# Fitting a minibinder to the immunity protein Imm1

The binder covers a patch of Imm1, an immunity protein from an unclassified Streptomyces, made up of a β-strand, the face of a helix and nearby loops. It has 78 residues, and its first strand pairs with that target strand. All structures and outcomes here are computed, and none has been checked by experiment.

Target sequence: MSGQHDRNCAVVYSLDRPTMPSGYRDHELAVGVDRVAQVGALTLALDDGYVSKGSIDRGIGEYMLLGHVREFMPGSEIPIELVRQAVKEFLGNGGEIPTCIEWQEEEF

Starting binder: PSKRRLLIIFDDGTTVEIEFDYDTGKLRVIRRLPDDPDNPEVFEFDIEDDPIITIDGNRLTITHKGEVLLSIKPADLN

## 1. D11S+N58D

What does D11S+N58D do to two binder loops? Asp11 hydrogen-bonds to the target backbone at Leu66 and Gly67, while Asn58 grazes target Gln4 and Asn8. The ranking is essentially unchanged. Ser11 loses those bonds and Asp58 forms a salt bridge with target Arg35, so the effects may cancel.

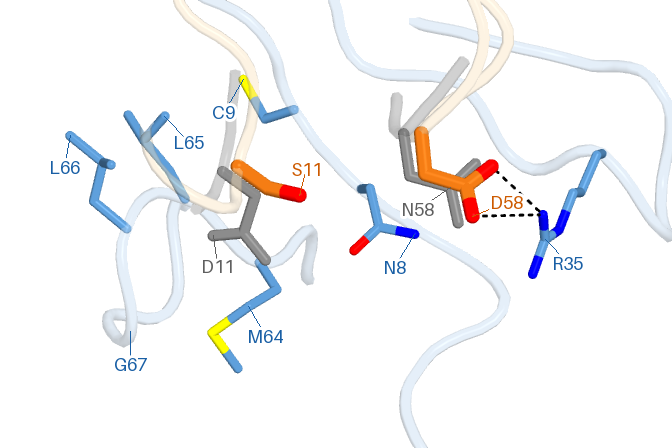
D11S+N58D, with old side chains gray, new ones orange and target residues, including Arg35, Leu66 and Gly67, blue. These views use one predicted model apiece and draw its polar contacts as dashes; the discussion ignores those that don't recur across predictions.

## 2. R5T+I9M

How does the pairing strand respond to R5T+I9M? Arg5 contacts target Leu15 and Asp16, and Ile9 target Val11 and Tyr13. The predicted effect is neutral. Met9 gives up packing against Tyr13, but both positions keep their backbone hydrogen bonds, which probably matter more.

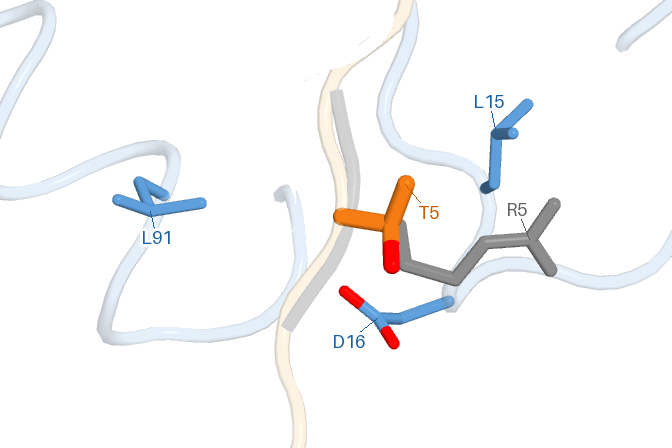
R5T beside target Leu15 and Asp16.

## 3. T54D+H64Y

What comes of T54D+H64Y? Thr54 hydrogen-bonds to target Arg84, while His64 has no lasting target contact. The variant ranks better and becomes the best design so far. Asp54 forms salt bridges with target Arg35 and Arg84, and binder Ile53 gains contact with target Leu91. Tyr64 finds no partner, so charge pairing is the likelier cause, though neither substitution is tested alone.

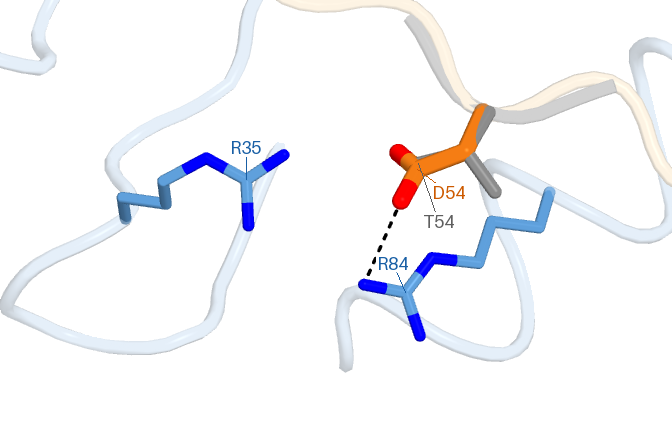
T54D with target Arg35 and Arg84.

## 4. Y22K+D50Y

How does Y22K+D50Y play out along the target helix? Tyr22 brushes target Gly92, and Asp50 rests on target Lys88. It ranks about the same and is set aside. Tyr50 spreads over target Lys88, Leu91 and Gly92 while Lys22 loses contact, possibly an even trade.

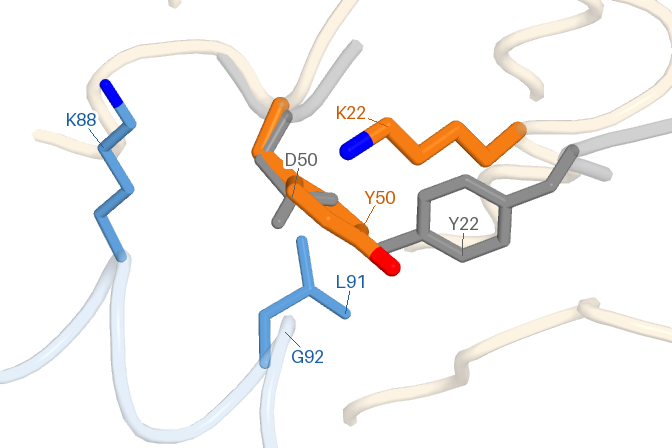
Y22K+D50Y with target Lys88, Leu91 and Gly92.

## 5. G13W+R59T

What happens with G13W+R59T? Gly13 skims target Leu66, and Arg59 has no steady partner. The ranking holds, and neither substitution is kept. Trp13 lies against Leu66, but covering this loop residue seems to add little.

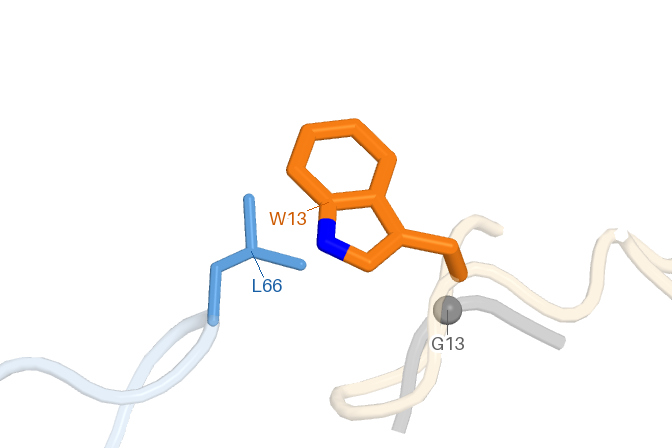
G13W beside target Leu66.

## 6. I53M

Ile53 packs against target Val87 and Leu91, so what does I53M change? Very little is predicted to change, and isoleucine stays. Methionine reaches the same pair, suggesting that this nonpolar patch accepts either shape.

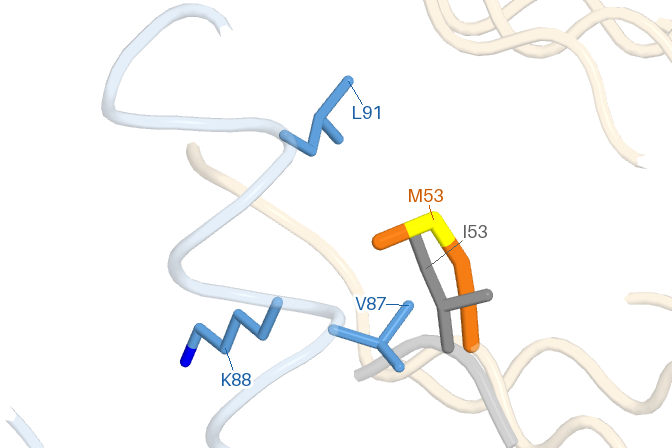
I53M with target Val87, Lys88 and Leu91.

## 7. L6I+I9W

Where does L6I+I9W rank? Leu6 sits among target Val12, Ser14, Phe90 and Leu91, and Ile9 against target Val11 and Tyr13. It comes out roughly level and is not adopted. Ile6 keeps its three hydrophobic partners, and Trp9 retains the backbone bond and Tyr13 contact, apparently enough.

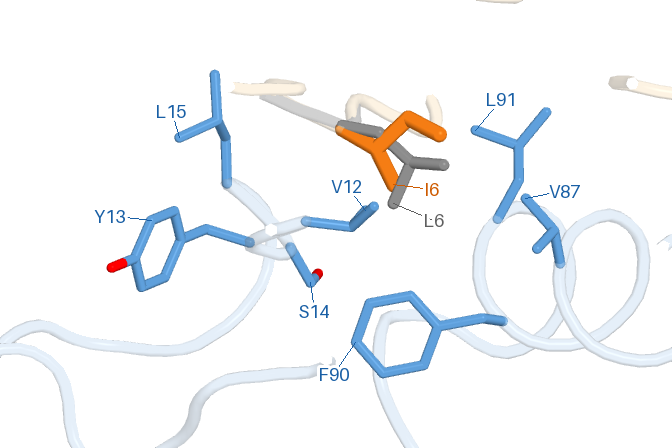
L6I among target Val12, Ser14, Phe90 and Leu91.

## 8. R4H+L7W

What follows from R4H+L7W? Arg4 lies against target Leu91, Gly92 and Gly94 and hydrogen-bonds to the Gly92 backbone, while Leu7 meets target Tyr13 and Leu15. The predicted effect is negligible, leaving the best design so far in place. His4 preserves arginine's contacts and bonds to target Asp16, so it seems a workable substitute. Trp7 packs against target Tyr13 as binder Ile9 ceases to.

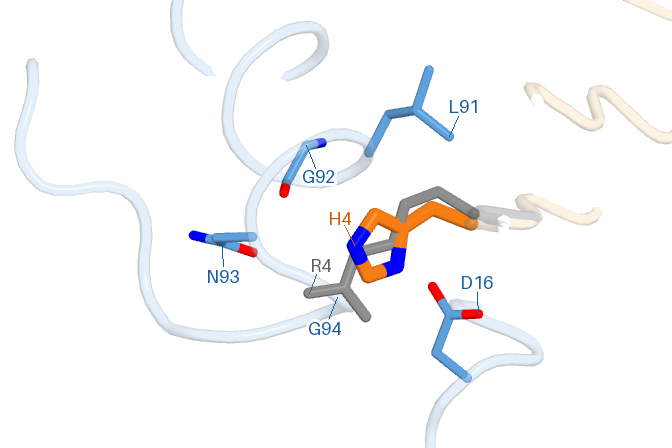
R4H with target Asp16, Leu91, Gly92 and Gly94.

## 9. R4E

What if R4E reverses the charge where Arg4 meets the end of the target helix? The variant ranks far worse. Glu4 keeps contact with target Leu91 but cannot donate a hydrogen bond to target Gly92, and it sits near target Asp16. Lost contacts and repulsion probably both contribute.

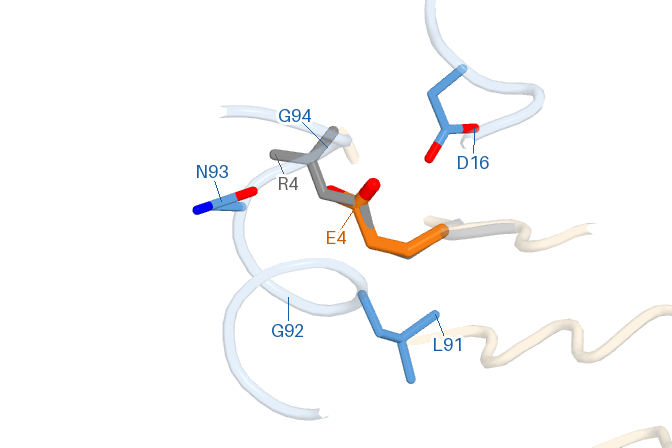
R4E with target Asp16, Leu91 and Gly92.

## 10. R4M+R5L

How does R4M+R5L fare, with nonpolar side chains replacing the arginines at target Gly92 and Leu15? The predicted effect is strongly negative. The binder can no longer be placed reliably, so its new contacts are unknown. Since Thr5 is tolerated in variant 2, losing the hydrogen-bond donor at position 4 is a plausible but unproven cause.

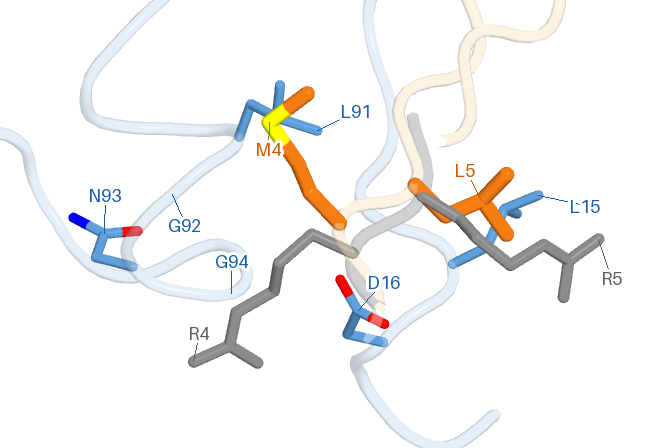
R4M+R5L overlaid on the earlier design's pose, with target Leu15, Asp16 and Gly92.

## 11. L6K+D11F

What is the effect of L6K+D11F? Leu6 nestles against target Val12, Phe90 and Leu91, and Asp11 bonds to the target backbone at Leu66 and Gly67. This pair ranks worse. Lys6 leaves Val12 and Phe90 for a salt bridge with target Asp16, and binder Arg4 loses its packing at the helix end. Phe11 contacts target His5, Asn8 and Met64 but lacks aspartate's side-chain bonds. Either substitution could be responsible.

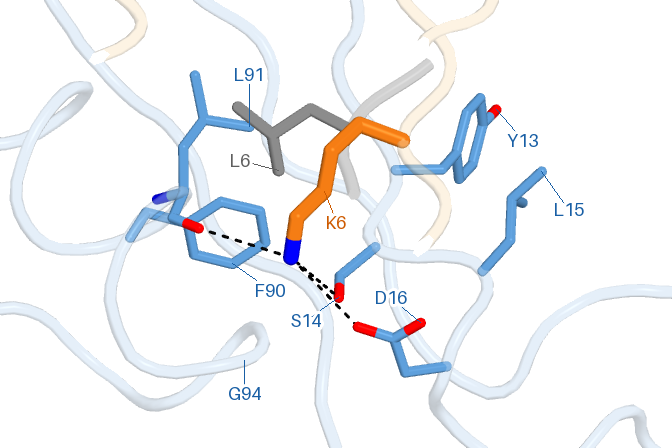
L6K with target Ser14, Asp16, Phe90 and Leu91.

## 12. I52V

Ile52 leans on target Arg84, so how does I52V compare? It ranks much the same and is dropped. Valine only grazes Arg84, while binder Pro51 picks up target Leu91, perhaps compensating.

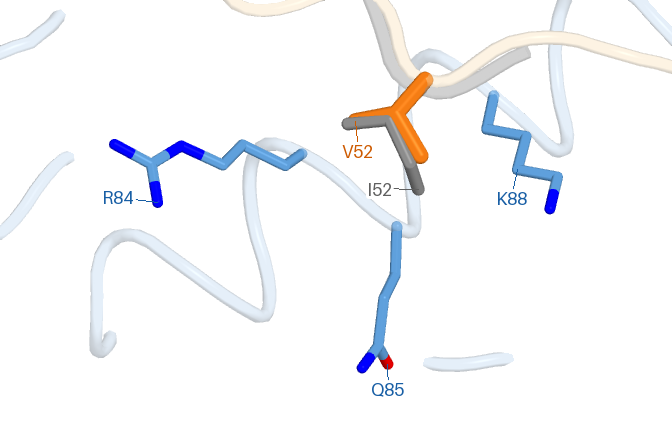
I52V with target Arg84, Gln85 and Lys88.

## 13. I52E+D54L

What does I52E+D54L bring? Both old residues touch target Arg84, and Asp54 also pairs with target Arg35. There is no clear change, so the old residues stay. Leu54 trades the salt bridges for packing against target Ile80 and Arg84, while Glu52 bonds to target Gln85 near the like-charged Glu81. The new contacts may offset the lost ones.

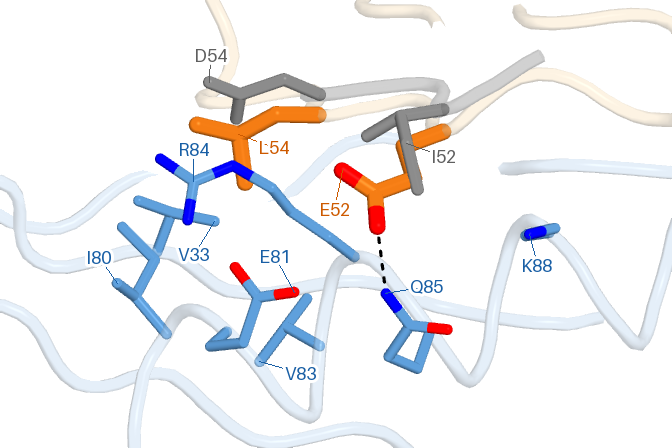
I52E+D54L with target Ile80, Glu81, Arg84 and Gln85.

## 14. I55V

What happens when I55V removes one carbon? Ile55 lightly touches target Ala10, Val12, Val31, Val33 and Val87. The predicted effect is positive, making this the best design so far. Val55 settles against Ala10 and Val31, binder Asp56 and Gly57 reach target Asn8, and binder Arg59 meets target Arg35, although binder Asp11 loses its bond to target Gly67. The smaller side chain may let this strand sit closer.

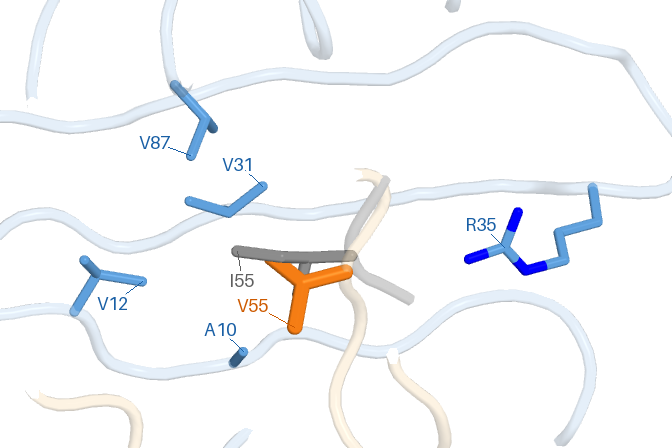
I55V among target Ala10, Val12, Val31 and Val87.

## 15. D54W

How does D54W affect the site where Asp54 bridges target Arg35 and Arg84? The design ranks much worse. Trp54 still touches Arg84, but both salt bridges vanish, along with the new packing of binder Val55 and Asp56. The large ring may displace the strand.

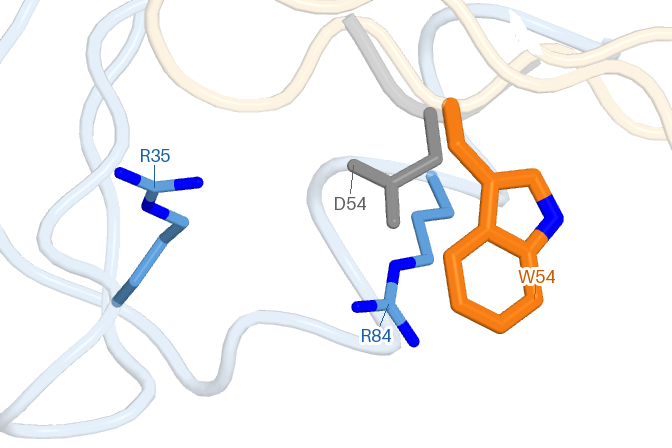
D54W with target Arg35 and Arg84.

## 16. P51D+G57D

What do the two acids of P51D+G57D do? Pro51 brushes target Lys88 and Leu91, and the Gly57 backbone bonds to target Asn8 and Cys9. A large negative effect is predicted. Asp57 pairs with target Arg35 but loses both backbone bonds, Asp51 has no steady partner, and binder Asp50 and Ile52 lose their helix contacts. The loop may need glycine's small size, though removing proline could also matter.

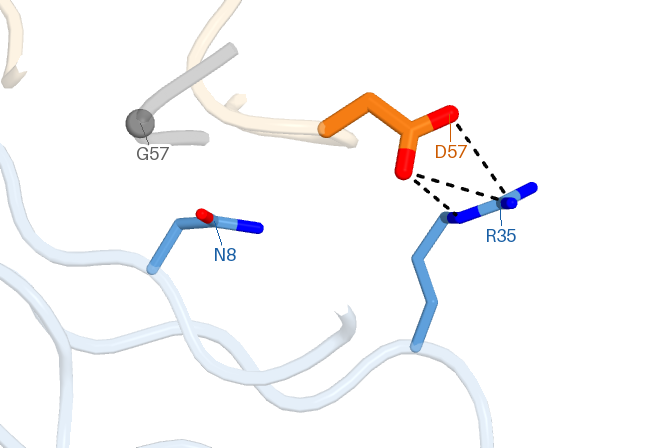
G57D with target Asn8 and Arg35, the old binder overlaid on the new pose.

## 17. D54Y

What about D54Y, at the aspartate paired with target Arg35 and Arg84? It ranks far worse. Tyr54 rests on Arg84 without salt bridges, and binder Val55 again loses target Ala10 and Val31. Because leucine is tolerated in variant 13, albeit with different neighbours, aromatic bulk may matter beyond the lost charge.

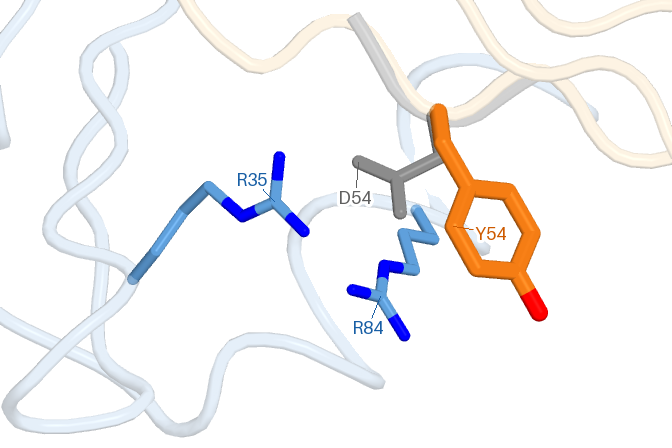
D54Y with target Arg35 and Arg84.

## 18. E67V

How does E67V rank, given that Glu67 makes no consistent target contact? It roughly ties with the best design so far and is not kept. Val67 has no steady partner either, which probably explains the result.

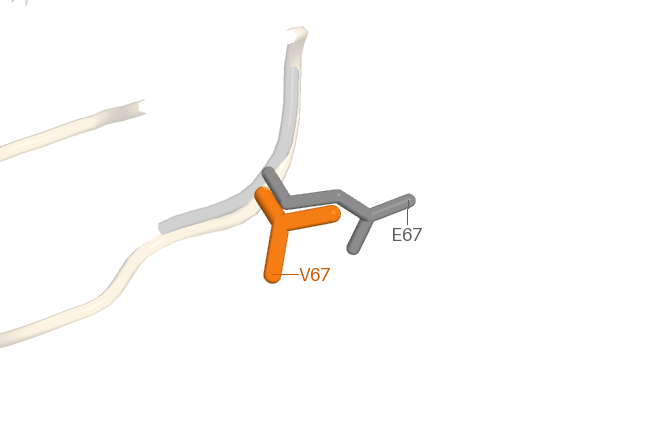
E67V, with no target residue near enough to draw.

## 19. E17L+D56L

What results from E17L+D56L? Glu17 lies against target Leu15, while Asp56 touches target Asn8 and Val33 and pairs with target Arg35. The predicted effect is negative. Leu17 scarcely reaches Leu15, and although Leu56 packs against Val33 and Arg35, that arginine loses its salt bridges to binder positions 54 and 56. Lost charge pairing is a likely contributor, but the substitutions are not tested separately.

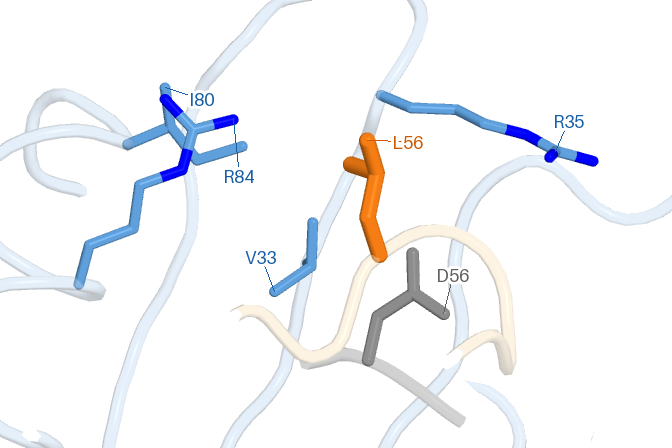
D56L with target Val33 and Arg35, the old binder overlaid on the new pose.

## What the predictions favor

The best design overall carries T54D+H64Y+I55V. It ranks far better than the start, and its interface is predicted with confidence.

Final binder: PSKRRLLIIFDDGTTVEIEFDYDTGKLRVIRRLPDDPDNPEVFEFDIEDDPIIDVDGNRLTITYKGEVLLSIKPADLN

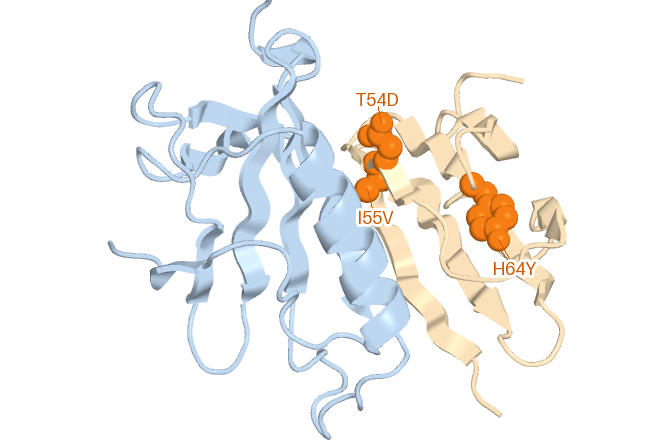
The final complex, with the target pale blue, the binder pale orange and the substituted side chains as orange spheres.

The predictions favor a binder whose first strand pairs with target Val11, Tyr13 and Leu15 through the backbone, leaving some freedom in side chains 5, 7 and 9. Binder position 4 suits a hydrogen-bond donor, arginine or histidine, facing target Gly92. Positions 6 and 53 suit hydrophobic side chains against the target helix.

Further along the binder, the preferred arrangement has aspartates at 54 and 56 facing the target's arginines, a compact valine at 55 against target Ala10 and Val31, and glycine at 57. The clearest things to avoid are glutamate at 4 and large aromatics at 54. On the weaker evidence of paired substitutions, the predictions also disfavor methionine at 4, lysine at 6, leucine at 56 and aspartate at 57.